# Editing a minibinder against a maize Sec20 family protein

The target is a Sec20 family protein from Zea mays.

Target sequence: MDGVTQAVENLKKEWGQAVSQLDENITAIESCGKTEKGTEEANSLPRLNGSAQDAQQLLKSLQFQLDLLAQQLPTFDEVQSGQATLKSWDEQYKKLRISLRNANLEAKDNIRQAAEEEGSFGWLLAGAAWPRNPSQASDFGAWG

Starting binder sequence: SEKKLSVDQFLNFFDLFDDFDDETEDILKDIVKKVNTSGSGFLTRDELVEAYKYIEESDKFDLDAFYVVFAIFKNQQ

Modelled complex:
């Protein structure tokens, strides 16, 4: 097997692993705030987003490496296939980036809803009816 | 109480939930600088409440982001 061909196959394997990791992070972020733990689940968001960002950086690195290696494949057909793979990876990356943003927006909405159900945080805003309902503040004890 | 939220975490949550231009991001950074007068890099409870008021007054930001911020602050161990 040609050394360049083996390197390209290794990149494709790494791509699949990084995509799988990012998908797992997206799914976990998307569900934050939906369980009985409610607002406590917000504590996982920094870790999940950190892991997602690491996966995104790896995906960008793999795109760069494939761009360099694909032109060195032994046949014209393999070079063209490498270029098609790069295009596919670009479209997939863009979709994953949008999915990650949408997952974080959903997490925000979940946590807002959980906070409203718990009667949380109205008291933090001193006399304001935030989330615009003072009764939520009265259900929540003093928080120091 | 020793509970604090890093300025970096605070700014990152707004970036996760909104897509700001540079001018809007500078407004947010200016608000943080205004409330965190010590320059400690960490926001206290009172500083978070004060930041909320400035951010609300600016009318440029999604205030629902504060549910996440306060949830993290409240649930620190």
């Amino acid at each position: 097997m040609d050394g360049v061909t083996q390197a390209v196959e290794n990149l494709k394997k790494e791509w699949g692993q990084a995509v799988s990791q990012l998908d797992e992070n997206i799914t976990a972020i998307e569900s934050c705030g939906k369980t009985e733990k409610g607002t406590e689940e917000a504590n996982s968001l920094p870790r999940l987003n950190g892991s997602a960002q690491d996966a995104q950086q790896l995906l960008k690195s793999l795109q760069f490496q494939l761009d360099l290696l694909a032109q060195q494949l032994p046949t014209f057909d393999e070079v063209q296939s490498g270029q098609a793979t790069l295009k596919s990876w670009d479209e997939q990356y863009k979709k994953l980036r949008i999915s990650l943003r949408n997952a974080n927006l959903e997490a925000k909405d979940n946590i807002r809803q959980a906070a409203e159900e718990e009667g949380s945080f109205g008291w933090l805003l001193a006399g304001a009816a935030w989330p615009r309902n003072p009764s939520q503040a009265s259900d929540f004890g003093a928080w120091g | 109480s020793e509970k604090k939220l890093s300025v970096d975490q605070f700014l990152n949550f707004f970036d996760l939930f909104d897509d700001f231009d540079d001018e809007t991001e500078d407004i947010l950074k200016d608000i943080v600088k205004k409330v965190n007068t010590s320059g400690s890099g960490f926001l206290t409870r009172d500083e978070l409440v004060e930041a909320y008021k400035y951010i609300e007054e600016s009318d440029k930001f999604d205030l629902d982001a504060f549910y996440v911020v306060f949830a993290i602050f409240k649930n620190q161990q």

All structures and binding effects described here are computed predictions, not measurements.

## Phenylalanine 70 to tyrosine

Q: In binder helix 4, Phe70 rests against the target's Phe121 and Leu124. Is changing it to tyrosine expected to increase affinity?

A: Yes, an increase is expected, and this variant becomes the baseline. Tyr70 keeps only the Phe121 contact, but binder Leu16, Phe17 and Tyr67 gain hydrogen bonds to target Arg101, Lys108 and Leu125, respectively. The benefit may therefore be indirect.

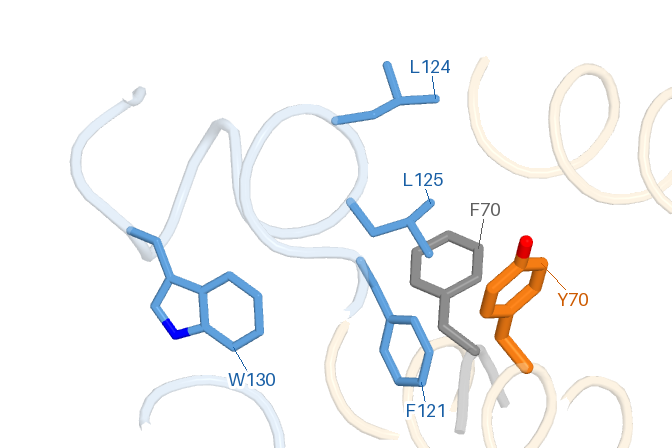
Phenylalanine 70 to tyrosine, with the old side chain gray, the new one orange, and target Phe121, Leu124 and Leu125 blue. These views use one predicted model apiece and draw its polar contacts as dashes; the text goes by what most predictions agree on, which may be fewer bonds.

## Valine 49 to leucine

Q: Val49, in binder helix 3, touches target Leu124 and Trp143. What happens to binding if it becomes leucine?

A: Predicted binding decreases, so the baseline stands. Leu49 holds neither contact, and binder Tyr67 loses its hydrogen bond to the target backbone. Leucine is also hydrophobic, so its longer shape is the likelier problem.

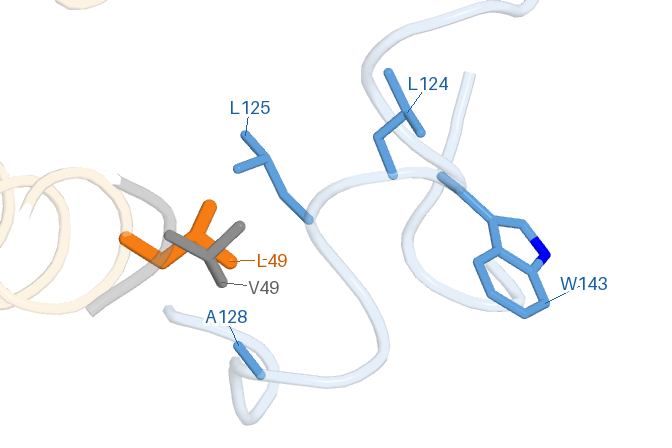
Valine 49 to leucine, with target Leu124, Leu125 and Trp143.

## Phenylalanine 13 to asparagine and alanine 71 to valine

Q: Binder Phe13, in helix 1, lies against target Pro46, and binder Ala71, in helix 4, against target Phe121. With asparagine at 13 and valine at 71, should the variant keep, gain or lose binding?

A: It is predicted to lose binding, and neither edit is kept. Asn13 only grazes Pro46, Val71 meets target Thr39, and the binder sits differently. Either the lost ring or the added bulk could be responsible.

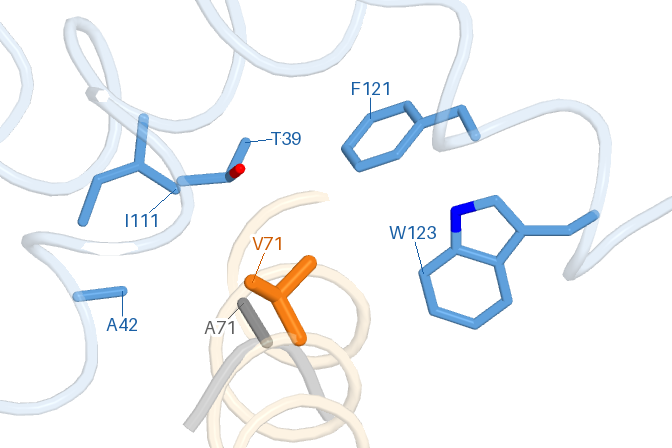
Alanine 71 to valine, with target Thr39, Ala42 and Phe121.

## Glutamine 76 to leucine

Q: Gln76, in the binder's tail, only brushes target Asn43. Suppose it were leucine: would this be a poorer binder?

A: No, it is predicted to be about as good, and the baseline is unchanged. Leu76 finds no lasting partner, which suggests that this position contributes little.

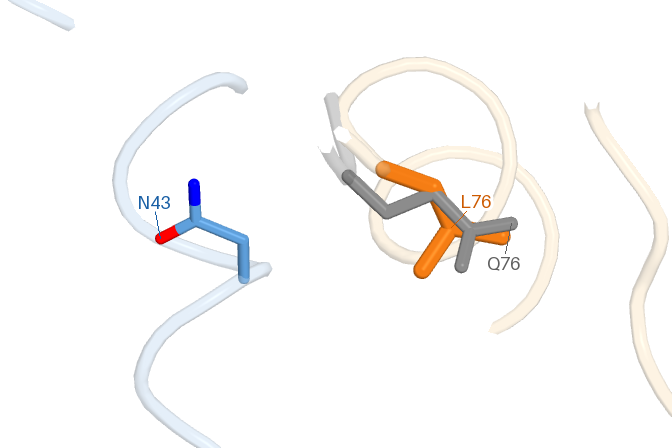
Glutamine 76 to leucine, with target Asn43.

## Arginine 45 to glutamate

Q: Arg45, in binder helix 3, leans on target Trp143. With glutamate there, is binding stronger or weaker?

A: Stronger, as modelled, and the edit joins the baseline. Glu45 has no consistent partner, while binder Tyr70 gains contacts with target Trp123 and Leu124. A shorter, oppositely charged side chain may let this hydrophobic stretch of the target settle against helix 4.

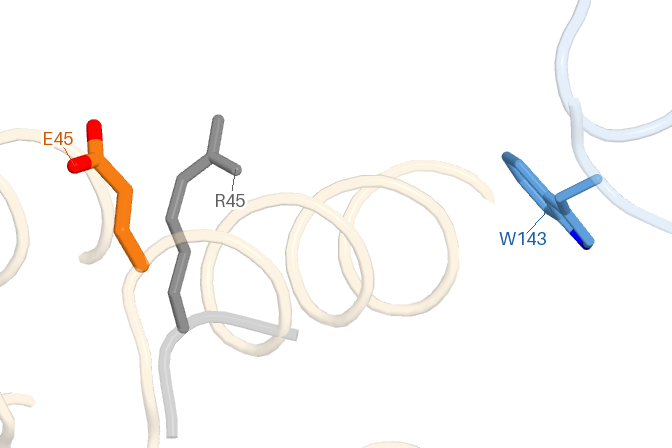
Arginine 45 to glutamate, with target Trp143.

## Phenylalanine 17 to leucine

Q: Phe17, in binder helix 1, nestles among target Leu45, Asn104 and Lys108, with a backbone hydrogen bond to that lysine. Is leucine here deleterious to binding?

A: Yes, it is predicted to be severely deleterious, so Phe17 stays. Leu17 preserves the other contacts but misses target Leu45, which binder Phe13 now touches. The broad aromatic ring probably fills this site more completely.

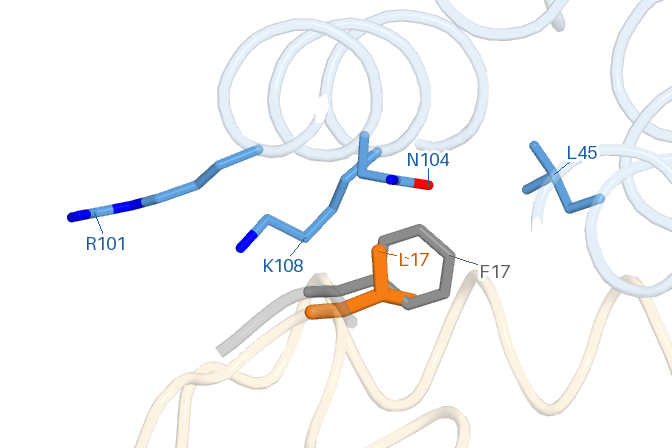
Phenylalanine 17 to leucine, with target Leu45, Asn104 and Lys108.

## Glutamate 56 to tyrosine and asparagine 75 to glutamine

Q: Binder Glu56, in helix 3, has no regular target partner. Binder Asn75, in helix 4, touches target Glu40 and makes backbone-mediated hydrogen bonds with Thr39 and Asn43. Are tyrosine at 56 and glutamine at 75 expected to increase affinity?

A: No, a decrease is expected, and both are dropped. Tyr56 reaches target Trp130, while Gln75 touches Glu40 and Asn43 without either hydrogen bond. Glutamine may be too long for that geometry, though the two effects cannot be separated.

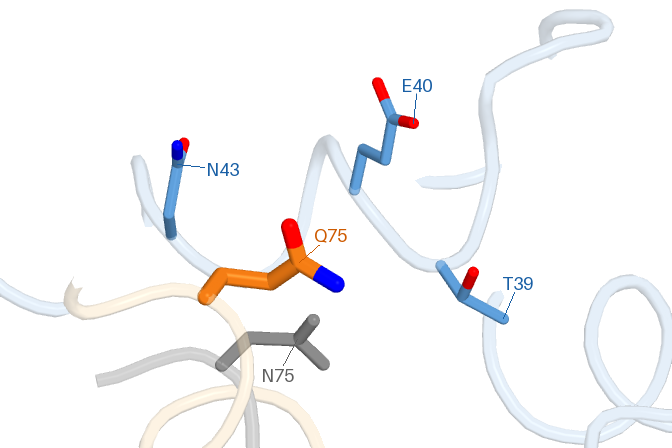
Asparagine 75 to glutamine, with target Thr39, Glu40 and Asn43.

## Leucine 16 to valine

Q: Leu16, in binder helix 1, contacts target Asn49 and makes a backbone hydrogen bond to target Arg101. What happens to binding with valine instead?

A: Computed binding decreases, and Leu16 remains. Val16 trades both interactions for a contact with target Asn104. Valine is shorter and less suited to helices, and either property could matter.

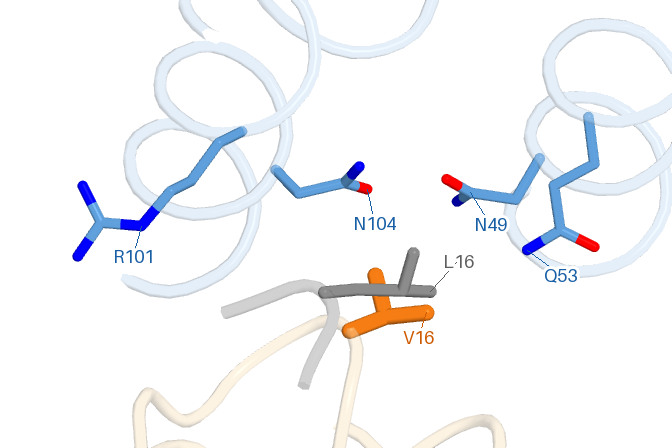
Leucine 16 to valine, with target Asn49, Arg101 and Asn104.

## Glutamine 9 to glutamate and tyrosine 67 to isoleucine

Q: Binder Gln9, in helix 1, makes no lasting target contact, whereas Tyr67, in helix 4, lies against target Arg112, Phe121, Leu124 and Leu125. With glutamate at 9 and isoleucine at 67, should the variant keep, gain or lose binding?

A: It is predicted to gain binding, and both edits enter the baseline. Glu9 remains unengaged, and Ile67 only skims tyrosine's former partners and target Ala115. The contacts do not explain the gain, and neither edit can be credited alone.

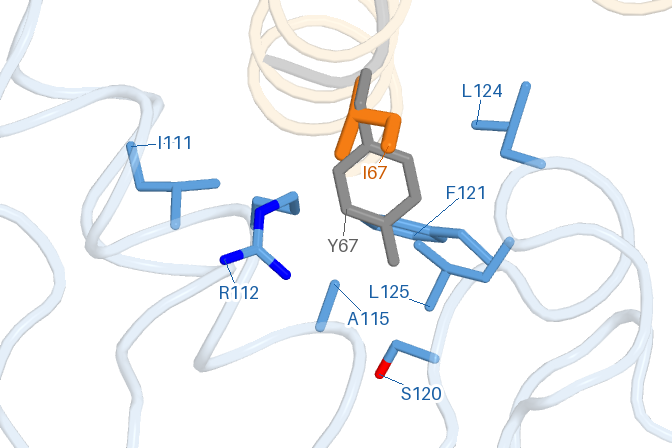
Tyrosine 67 to isoleucine, with target Arg112, Ala115, Phe121, Leu124 and Leu125.

## Phenylalanine 13 to isoleucine and leucine 16 to asparagine

Q: In binder helix 1, Phe13 meets target Pro46, and Leu16 engages target Asn49 and Arg101. Suppose they were isoleucine and asparagine, respectively: would this be a poorer binder?

A: Yes, a poorer one is predicted, and the baseline holds. Ile13 lets go of Pro46. Asn16 touches target Asn49 and Asn104 and hydrogen-bonds to Gln53, but loses the Arg101 bond. Binder Phe17 also loses contacts, so the new polar bond apparently cannot offset looser packing.

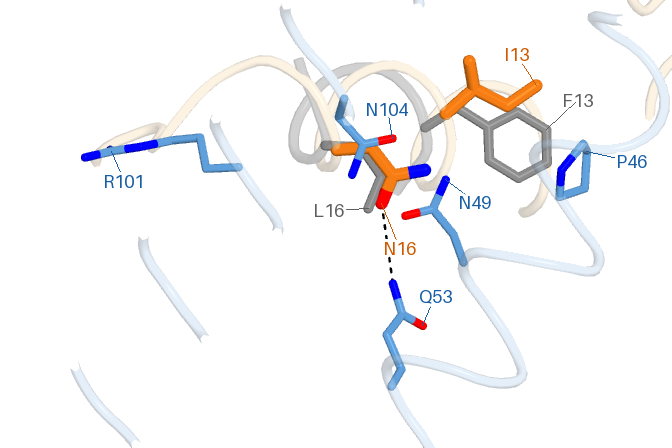
Phenylalanine 13 to isoleucine and leucine 16 to asparagine, with target Pro46, Asn49, Gln53 and Arg101.

## Tyrosine 70 to phenylalanine

Q: Binder Tyr70 now sits against target Phe121 and Leu124. With phenylalanine restored, is binding stronger or weaker?

A: Neither; it is predicted to be about equal, and Tyr70 stays. Phe70 touches both residues plus target Trp123. The hydroxyl seems dispensable in this baseline despite tyrosine's earlier advantage, so an edit's value can depend on the surrounding sequence.

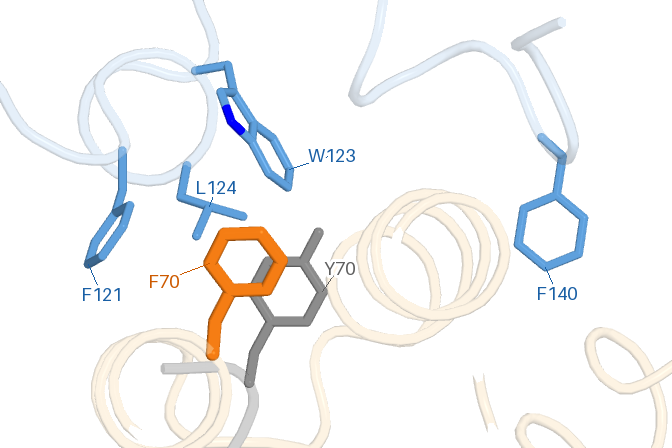
Tyrosine 70 to phenylalanine, with target Phe121, Trp123 and Leu124.

## Phenylalanine 17 to leucine, in the current baseline

Q: Binder Phe17 still contacts target Leu45, Asn104 and Lys108. Is leucine deleterious now that the binder carries Glu9 and Ile67?

A: Yes, it is again computed to be deleterious, though less severely, and is not kept. Leu17 misses Leu45, and binder Asp15 and Asp18 lose backbone hydrogen bonds to target Arg101. The repeated loss of Leu45 suggests that the ring's reach matters.

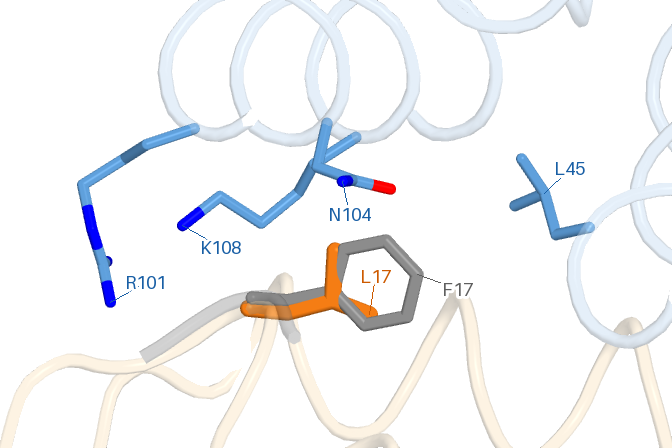
Phenylalanine 17 to leucine, with target Leu45, Arg101, Asn104 and Lys108.

## Alanine 65 to leucine

Q: Ala65, in binder helix 4, makes only glancing contact with target Lys108. Is leucine expected to increase affinity?

A: No, a large decrease is expected, and Ala65 stays. Leu65 still just grazes Lys108, while binder Asp15 and Leu16 lose their bonds to target Arg101 and binder Phe17 leaves target Leu45. The extra bulk may displace helix 1.

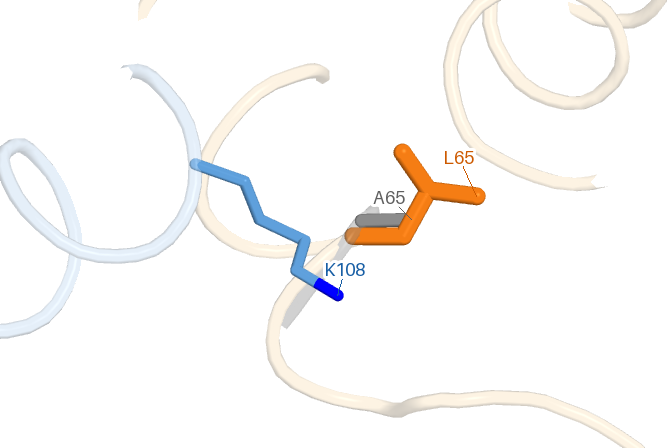
Alanine 65 to leucine, with target Lys108.

## Aspartate 64 to leucine

Q: Asp64, in binder helix 4, lies against target Lys108 and Arg112, forming a salt bridge with the arginine. What happens to binding if it becomes leucine?

A: Predicted binding falls sharply, so Asp64 remains. Leu64 touches both residues but cannot form the salt bridge. Negative charge appears to be what this basic patch needs.

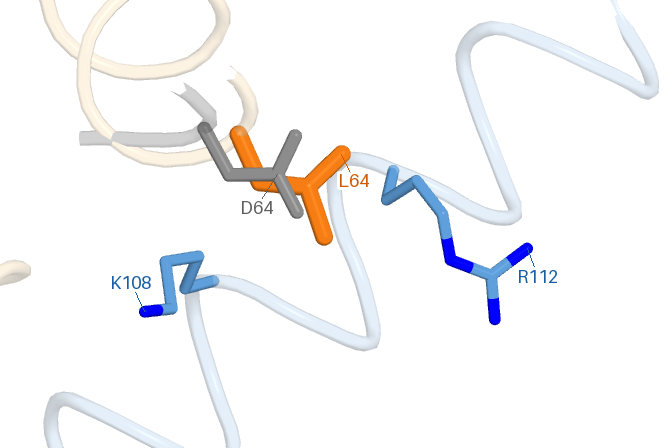
Aspartate 64 to leucine, with target Lys108 and Arg112.

## Alanine 71 to proline

Q: Binder Ala71 faces target Phe121 from helix 4. Should a proline variant keep, gain or lose binding?

A: It is predicted to lose a great deal, and is set aside. Pro71 still touches Phe121, but the binder loses contacts with target Leu45 and Arg101 elsewhere. Proline lacks the amide hydrogen that helices rely on, so a distortion may spread across the interface.

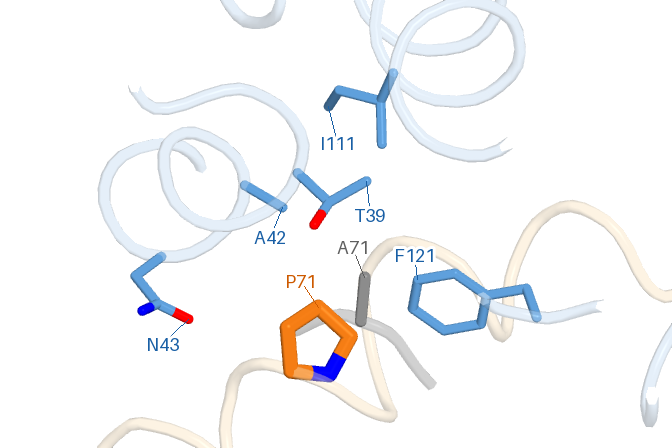
Alanine 71 to proline, with target Thr39, Ala42 and Phe121.

## Tyrosine 70 to tryptophan

Q: Suppose binder Tyr70, beside target Phe121 and Leu124, were tryptophan. Would this be a poorer binder?

A: No, it is modelled as about equally good, and the baseline stands. Trp70 keeps both contacts and adds target Trp123. The site seems to accept aromatic rings of different sizes.

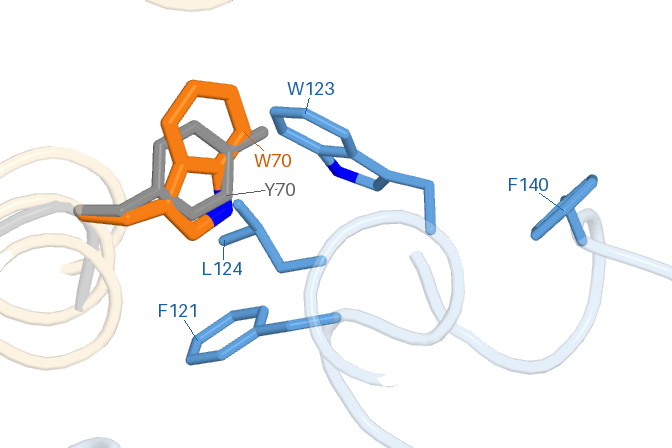
Tyrosine 70 to tryptophan, with target Phe121, Trp123 and Leu124.

## Glutamate 45 to tryptophan

Q: Glu45, in binder helix 3, now lightly brushes target Phe140. With tryptophan there, is binding stronger or weaker?

A: Much weaker, by prediction, so Glu45 stays. Trp45 meets target Trp130 and the binder repositions, with Leu16 and Phe17 losing their backbone hydrogen bonds to the target. Like the original arginine, a large residue here may engage the target in a less favorable arrangement.

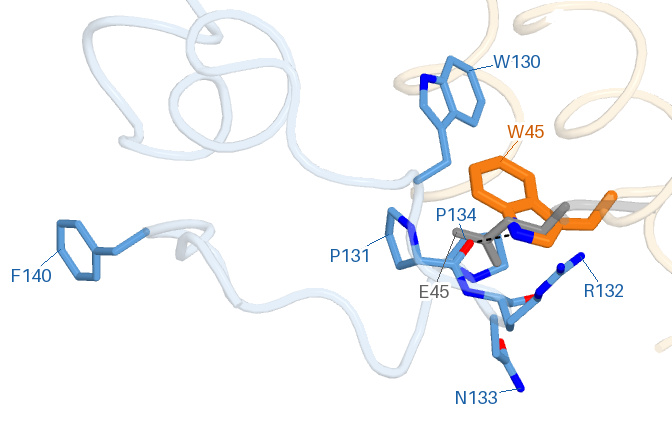
Glutamate 45 to tryptophan, with target Trp130 and Phe140.

## Alanine 65 to lysine and tyrosine 70 to lysine

Q: In binder helix 4, Ala65 grazes target Lys108, and Tyr70 rests against target Phe121 and Leu124. Is lysine at both positions deleterious?

A: Yes, a severe loss is predicted, and neither edit is kept. The binder cannot be placed reliably, so its contacts are unknown. Repulsion from Lys108, crowding at position 65 or a charge in the hydrophobic patch could each contribute.

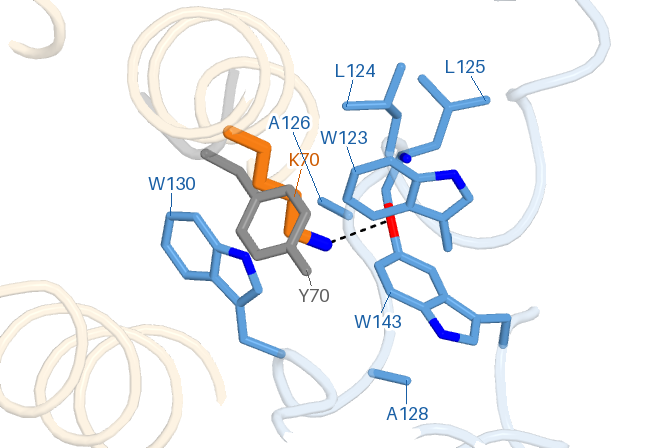
Tyrosine 70 to lysine, with target Trp123, Leu124 and Leu125.

## The resulting design

The best design carries glutamine 9 to glutamate, arginine 45 to glutamate, tyrosine 67 to isoleucine and phenylalanine 70 to tyrosine. Its predicted binding is far better than the starting binder's, and its interface is modelled with confidence.

Final binder sequence: SEKKLSVDEFLNFFDLFDDFDDETEDILKDIVKKVNTSGSGFLTEDELVEAYKYIEESDKFDLDAFIVVYAIFKNQQ

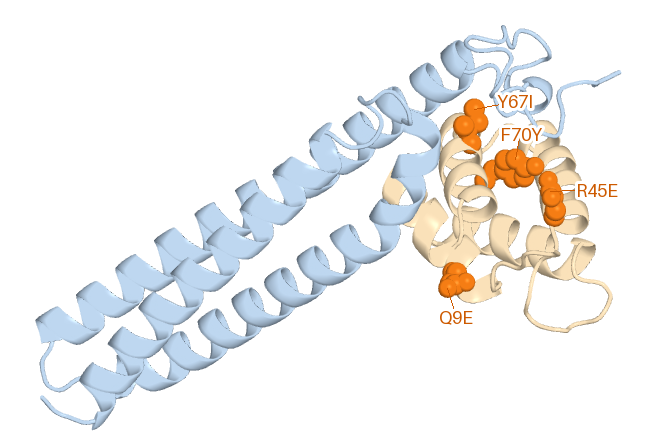
The final complex, with the target pale blue, the binder pale orange and the changed side chains as orange spheres.

## What this target wants from a binder

On binder helix 1, the predictions favor large hydrophobic side chains: Phe17 reaching target Leu45, Leu16 against target Asn49 and probably Phe13 against target Pro46, though Phe13 is never edited alone. They also favor acidic partners for the target's basic residues. Binder Asp64 pairing with target Arg112 has the best support, while binder Asp19 and Asp62 form untested salt bridges with target Arg101 and Lys108.

On helix 4, they favor an aromatic ring at 70 against target Phe121 and Leu124, alanine at 65 and 71, and probably a hydrogen-bonding asparagine at 75. Binder Ile67 is favored together with Glu9, and helix 3 does best with Glu45 and Val49.

The predictions argue against bulky hydrophobic residues at binder positions 45 and 65, proline at 71, paired lysines at 65 and 70, and losing the ring at 17 or the charge at 64. An added contact is no sign of progress when it costs the binder those around helix 1.